User: An arginine on one of the target's strands meets both antibody chains. What are these proteins?

Advisor: The target is a type II toxin-antitoxin HicA family toxin from Actinomycetes, and the binder is an antibody Fv. Every structure and binding effect here is computed, not measured.

User: Here is the target: MPVLVMAPLTSATMGEQWPSLRGRRMRAILERLCGDPVRREGSHCTFRSPKTGELFTFAYHDNREIRGHMVRRILVVDVGLKTEEARREAR

And the starting design: VH: QVQLVQSGAEVKKPGASVKLSCKASGYKFTKYEIHWVRQAPGQSLEWLGWISPLLGIAQYSQKFQDRVTITRDTSARTSYMELSSLRSGDTAVYFCARRGDYDPGDFLSYWGKGTLVTVSS VL: DIQMTQSPDSLAVSLGERATINCKSSQSLLYKNLGKNFLAWYQQKPGQPPKVLIYWADKRASGVPDRFSASGSGTDFTLTISSLQAADVAVYYCHQNLNVPTTFGQGTKVEIK

In silico complex, binder last:
Amino acid sequence: MPVLVMAPLTSATMGEQWPSLRGRRMRAILERLCGDPVRREGSHCTFRSPKTGELFTFAYHDNREIRGHMVRRILVVDVGLKTEEARREAR
Amino acid sequence: QVQLVQSGAEVKKPGASVKLSCKASGYKFTKYEIHWVRQAPGQSLEWLGWISPLLGIAQYSQKFQDRVTITRDTSARTSYMELSSLRSGDTAVYFCARRGDYDPGDFLSYWGKGTLVTVSS
Amino acid sequence: DIQMTQSPDSLAVSLGERATINCKSSQSLLYKNLGKNFLAWYQQKPGQPPKVLIYWADKRASGVPDRFSASGSGTDFTLTISSLQAADVAVYYCHQNLNVPTTFGQGTKVEIK
């Protein structure tokens, strides 16, 4: 009988790891997914999710680094993407 | 220069379906959602739904969700609205409309001229 | 759903006089994170699509004459035409875009007396 050898885990199979993004990159992703903001005021952009119809506010300066858990929250909770979709968008 | 050009008038019998088109020009088609709104003769405006052209995701008024389908073809820069199981109460002008940019907000800044659909025996 | 109720249903006003249209929403239209009301006013003439006049409850759209103004917050909103002209004969609609489904008032027909 063959012995199964467990492959080592990669970052792609570890569900808790998400890339950090700069605010500029995150804003570009949100503009692609949600269109133009409903409103811009300084570093604050309010978007409407095409998936939920709900408004959310993105308030990060372009050069500020957004940690991976916040990237996930914005894409999954605020925009409403499935986790797999959100991972693809964040890459 | 934003333009929304809608298909021509339709006459349908009860029980049929109709598929209307809205061709967009003068902007990046995938950047802004398109709404579909109808107006029966002498009546107010009634929202049917919208579509995100990039994602192809539509949301519908609960009143119409069983009968309406909104789609798009990004290469043709065109949105479509199909309404099935037509009845005389569906006689109306059907508009497409695009949201504004960030400055005026996502109110309906650009409208097509509308397509009259007449449902009669 | 947010219901939008306009008053009056129709209004006859002499040329040069003030026309006032009211709109009431069943829920507040104020989005707290922006401090702005998601309400617009549209003008519609026979055989034409609606044309946006007012965004954000009180901001005139580009190219709209100064005689059009609007105010209100929360649930009560007003459109005013300070000196009615023949070109202003139309039906006027308020419209909320805070929540899906986005909804319109029943309209107010403005005519010359």

How do they meet?

Advisor: That arginine, R48, forms a salt bridge with H:D106 and hydrogen bonds to the light-chain backbone. Heavy-chain loops cover D36 and P50, while light-chain loops cover V38, R39 and L55. H: and L: mark the antibody's chains, unprefixed residues are the target's, and numbering is sequential along each chain.

User: Is the variant with Y to M at position H:102 and D to N at H:103 a weaker or stronger partner?

Advisor: Stronger, the predictions say, so it becomes the working design. In CDR-H3, methionine keeps tyrosine's contact with P37 and trades R40 for R39. H:103 only grazes R39 either way, so the contacts leave the gain unexplained.

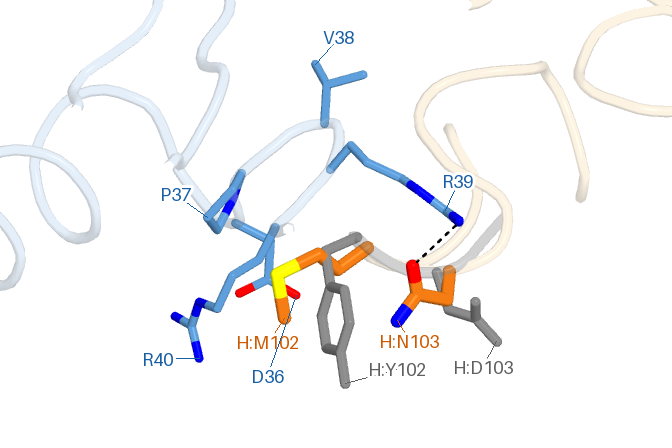
Y to M at H:102 and D to N at H:103 near P37, R39 and R40, with old side chains gray, new ones orange and target residues blue. The close-ups each come from a single predicted structure, whose polar contacts are dashed; only those that persist from model to model count as bonds in the text.

User: What would you expect from Y to M at H:32 and Y to H at L:31?

Advisor: Much weaker predicted binding. H:M32 touches D36 but loses tyrosine's hydrogen bond. The shorter L:H31 keeps L55 but gives up T46 and a hydrogen bond to T57. Both hydroxyls may matter.

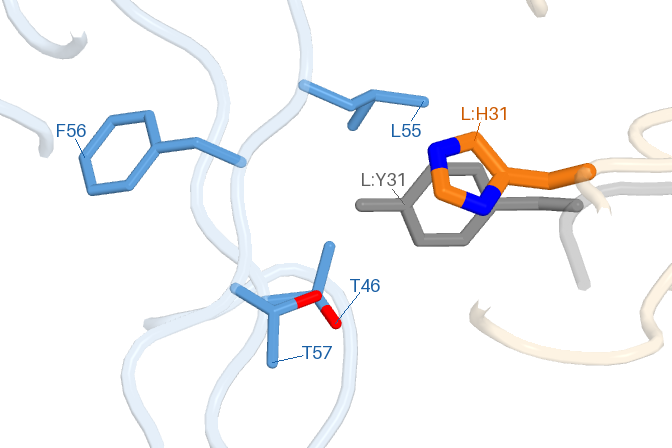
Y to H at L:31, with T46, L55 and T57.

User: With K to R at L:36 and L to T at L:98, would binding suffer?

Advisor: Yes, it is predicted to. L:R36 gains a salt bridge with E41 but remains beside the like-charged R39, and L:98 keeps its backbone bond to R48. Lost packing elsewhere, on D36 and V38, may contribute.

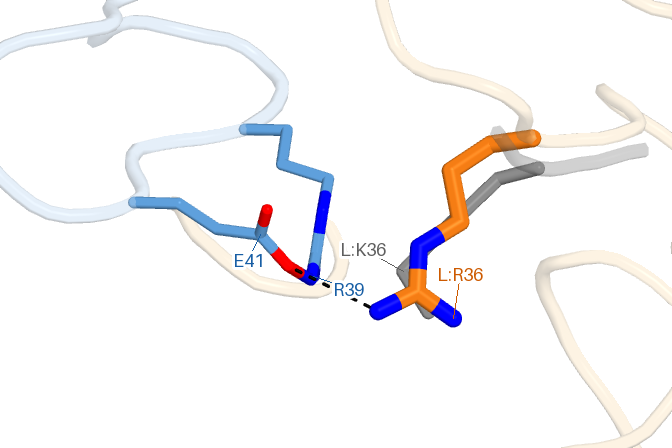
K to R at L:36, with R39 and E41.

User: Is binding better after D to L at H:106 and L to F at L:98?

Advisor: No, it is modelled as worse. Leucine packs against V38 and R48 but cannot form aspartate's salt bridge to R48. That loss probably outweighs the contact L:F98 adds with L55.

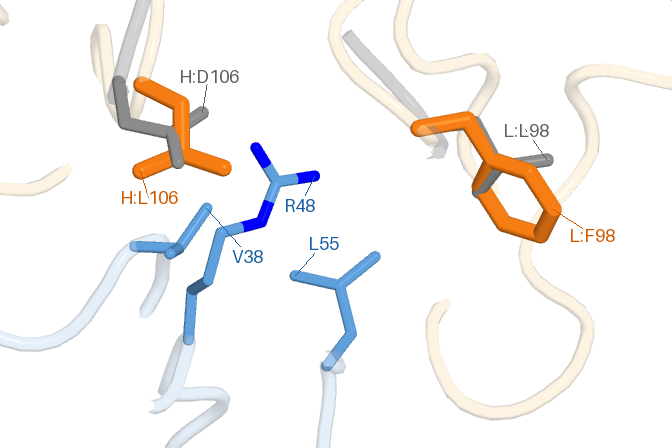
D to L at H:106 and L to F at L:98, with V38, R48 and L55.

User: Do W to Q at H:50 and M to R at H:102 make a weaker or stronger partner?

Advisor: Stronger, by prediction, and both swaps enter the working design. H:50 hardly touches the target before or after, and H:R102 gives up methionine's packing on P37 and R39. The benefit may be indirect: H:I57 and H:Q59 now engage P50, and H:K31 gains a backbone hydrogen bond with D36.

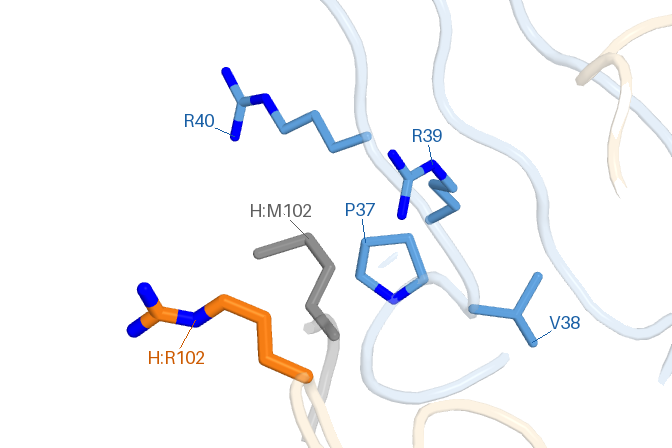
M to R at H:102, with P37 and R39.

User: What should R to K at H:99 and L to I at L:34 do to binding?

Advisor: Weaken it sharply, according to the model. Lysine still bonds to the D36 backbone, but isoleucine loses T46 while keeping R39. Elsewhere, the H:K31 bond to D36 and some P50 packing disappear, suggesting that even conservative swaps can shift the fit.

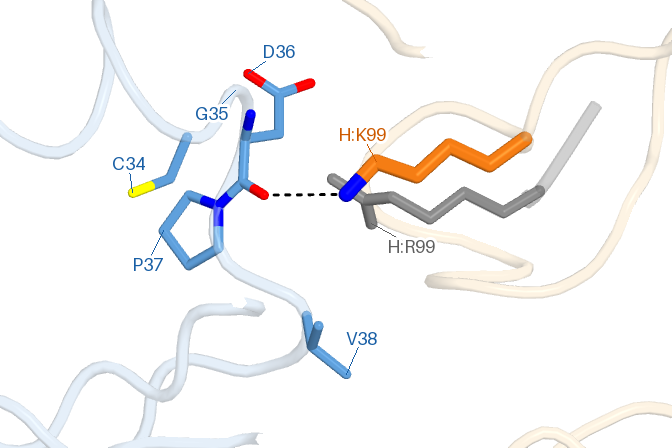
R to K at H:99, with D36 and P37.

User: Would K to R at H:31 and Y to L at H:32 hurt binding?

Advisor: Yes, a loss is predicted. H:R31 adds salt bridges to E31 and D36, but leucine can only pack against D36, where tyrosine also donates a hydrogen bond. The new charge pairs apparently fail to compensate.

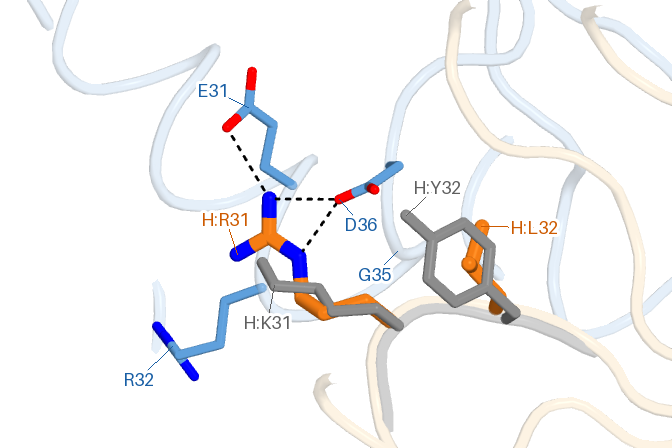
K to R at H:31 and Y to L at H:32, with E31 and D36.

User: Is binding better with Q to E at H:50 and S to T at H:52?

Advisor: No, it is computed to be far worse. Glutamine grazes G53 and serine rests against P50, but the variant has no reliable modelled pose, so its contacts and the cause remain unknown.

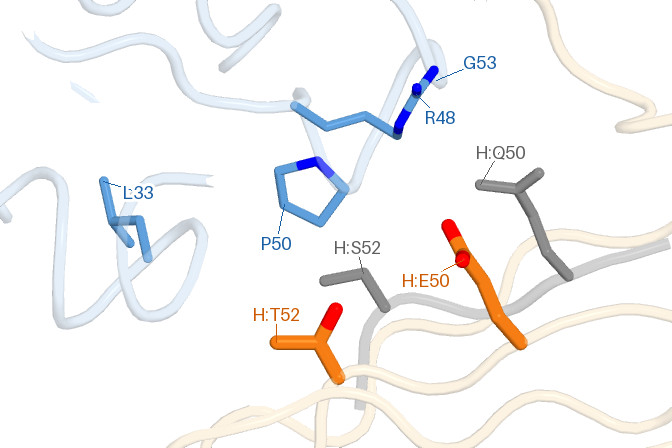
Q to E at H:50 and S to T at H:52, with R48, P50 and G53.

User: Is the variant with L to F at H:55 and L to M at L:98 weaker or stronger?

Advisor: Much weaker, in the model. H:F55 keeps P50 and trades L81 for L33, while L:M98 makes a backbone bond to R48. H:I57 and H:Q59 both lose P50, so the ring may crowd this part of CDR-H2.

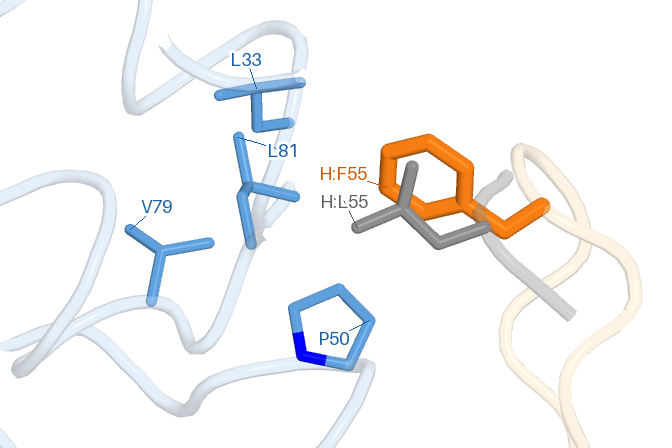
L to F at H:55, with L33, P50 and L81.

User: What do you expect of Y to L at H:32 with E to K at H:33?

Advisor: Weaker predicted binding. The tyrosine's hydrogen bond to D36 goes again. At H:33, a glutamate that only brushes R48 becomes a positive charge beside it, which probably repels.

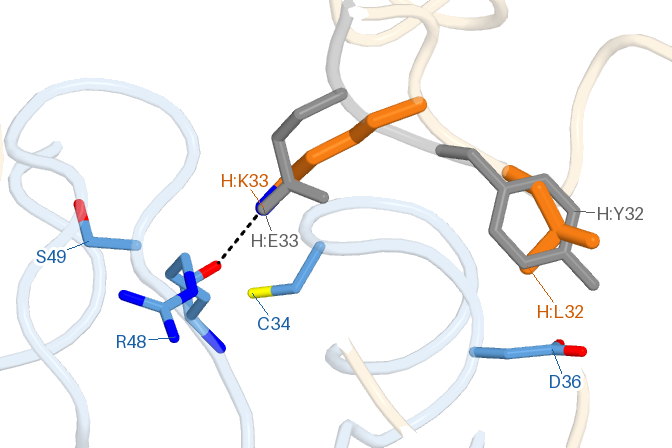
Y to L at H:32 and E to K at H:33, with D36 and R48.

User: Would binding suffer from K to R at H:31 and N to P at L:97?

Advisor: No, it is expected to hold about steady, and the working design stays. H:R31 keeps the backbone bond with D36 and packs on E31 and R32. Proline preserves the backbone bond to R48. A new salt bridge from H:R102 to E31 may offset lost light-chain bonds to T57.

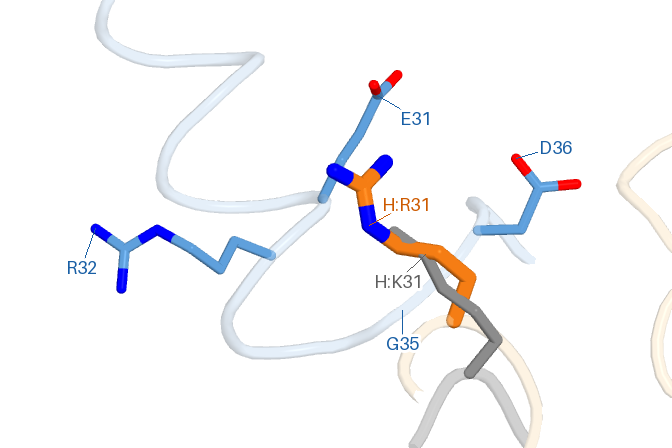
K to R at H:31, with E31, R32 and D36.

User: Does binding improve after Y to R at H:32 and K to V at L:36?

Advisor: No, the prediction is far worse. Arginine replaces tyrosine's hydrogen bond to D36 with a salt bridge, and valine removes a like charge near R39. Both sound helpful, but the H:K31 backbone bond to D36 and two residues' hold on P50 vanish, so fit may outweigh charge.

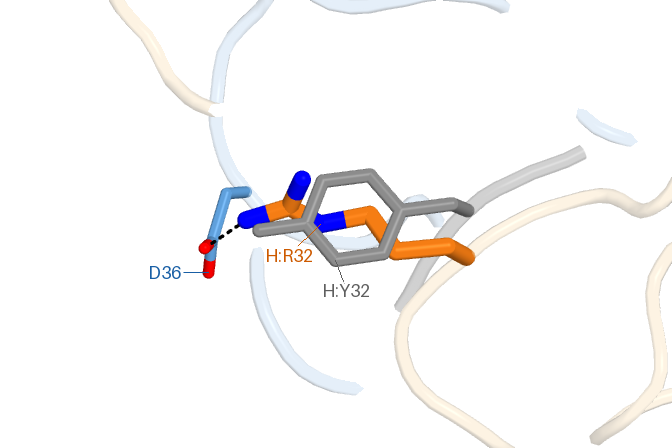
Y to R at H:32, with D36.

User: Do K to R at H:31 and S to F at H:52 give a weaker or stronger partner?

Advisor: A stronger one, as modelled, and this becomes the working design. Serine touches only P50, whereas phenylalanine spreads across R48, S49, P50 and G53. H:R31 adds a salt bridge to D36. Since that swap brings no net gain in its other pairings, the ring plausibly contributes, though neither is tested alone.

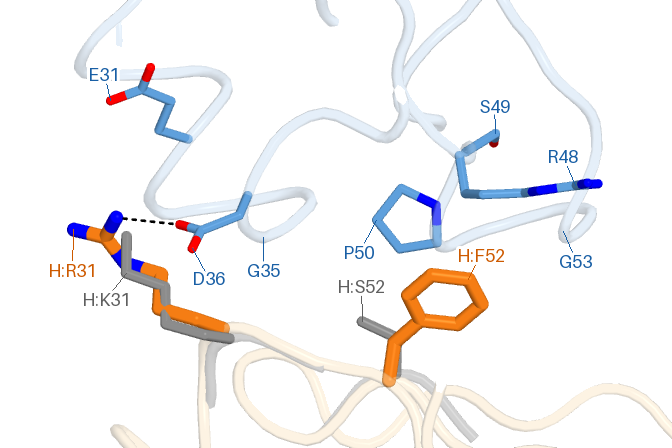
K to R at H:31 and S to F at H:52, with D36, R48, S49, P50 and G53.

User: What would L to Y at H:54 and T to W at L:102 do to binding?

Advisor: Probably little, by the prediction, so neither is kept. Tyrosine covers the same helix residues as leucine, R32 and L33. Tryptophan reaches R48 where threonine has no stable contact, but L:V100 loses its packing on E54.

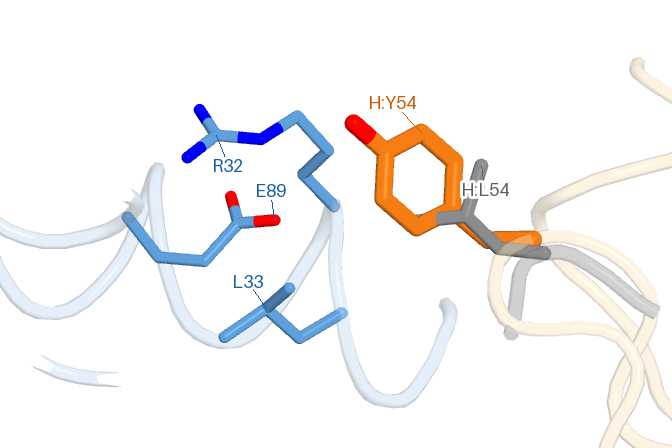
L to Y at H:54, with R32 and L33.

User: If Q to W at H:50 and N to P at L:33 are made, does binding suffer?

Advisor: Yes, in the model it does. Tryptophan packs on R48 and G53, but H:F52 loses G53, as though the rings compete. Proline touches T57 as asparagine does, while CDR-L3 loses its hydrogen bonds to E54.

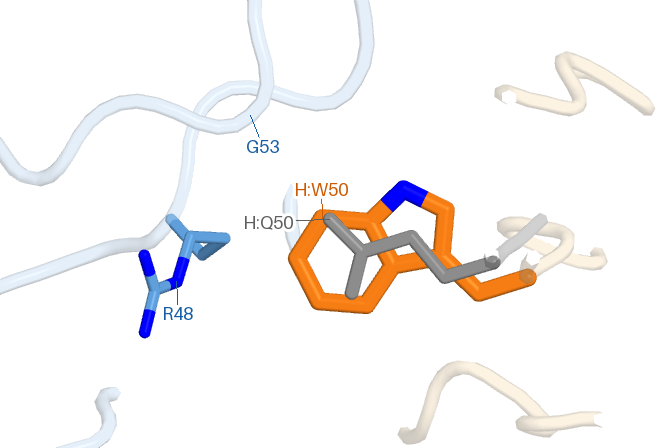
Q to W at H:50, with R48 and G53.

User: Is binding better after R to Q at H:99 and F to I at L:38?

Advisor: No, it is predicted to be much worse. Glutamine loses arginine's bond to the D36 backbone, and isoleucine keeps L55 but loses V38. Both shorter side chains seem to lack the reach.

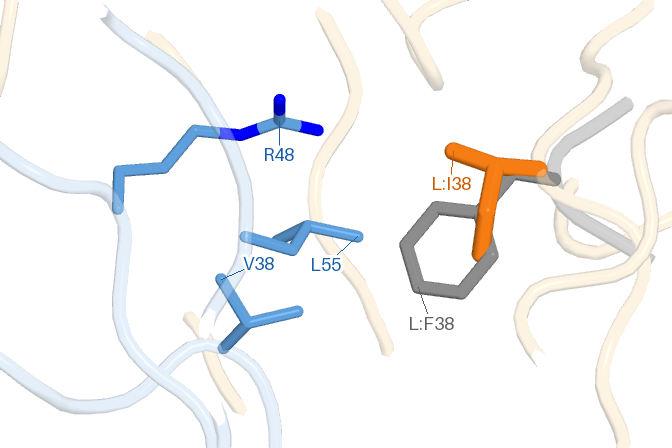
F to I at L:38, with V38 and L55.

User: Which design comes out best?

Advisor: The one carrying H:R31, H:Q50, H:F52, H:R102 and H:N103. Its predicted binding is far better than the start's, with a confidently modelled interface.

Its sequence is: VH: QVQLVQSGAEVKKPGASVKLSCKASGYKFTRYEIHWVRQAPGQSLEWLGQIFPLLGIAQYSQKFQDRVTITRDTSARTSYMELSSLRSGDTAVYFCARRGDRNPGDFLSYWGKGTLVTVSS VL: DIQMTQSPDSLAVSLGERATINCKSSQSLLYKNLGKNFLAWYQQKPGQPPKVLIYWADKRASGVPDRFSASGSGTDFTLTISSLQAADVAVYYCHQNLNVPTTFGQGTKVEIK

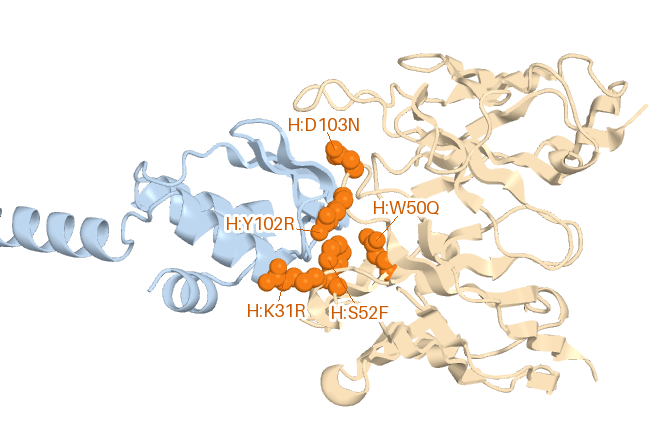
The final complex, with the target pale blue, the binder pale orange and changed side chains as orange spheres.

User: What does this target want from a binder?

Advisor: The predictions favor surrounding D36 with hydrogen-bond donors: H:R31, H:Y32 and H:R99. They favor the acidic H:D106 against R48, and an aromatic H:F52 over P50 with H:L55, H:I57 and H:Q59 alongside. On the light chain, L:F38 spans V38 and L55, L:L34 covers R39 and T46, and L:Y31 bonds to T57.

They disfavor replacing H:Y32 or H:R99, removing the acids near R48, and adding bulk at H:55 or, beside H:F52, at H:50. Extra salt bridges do not ensure a gain. Because the swaps come in pairs, each single-position preference remains an inference.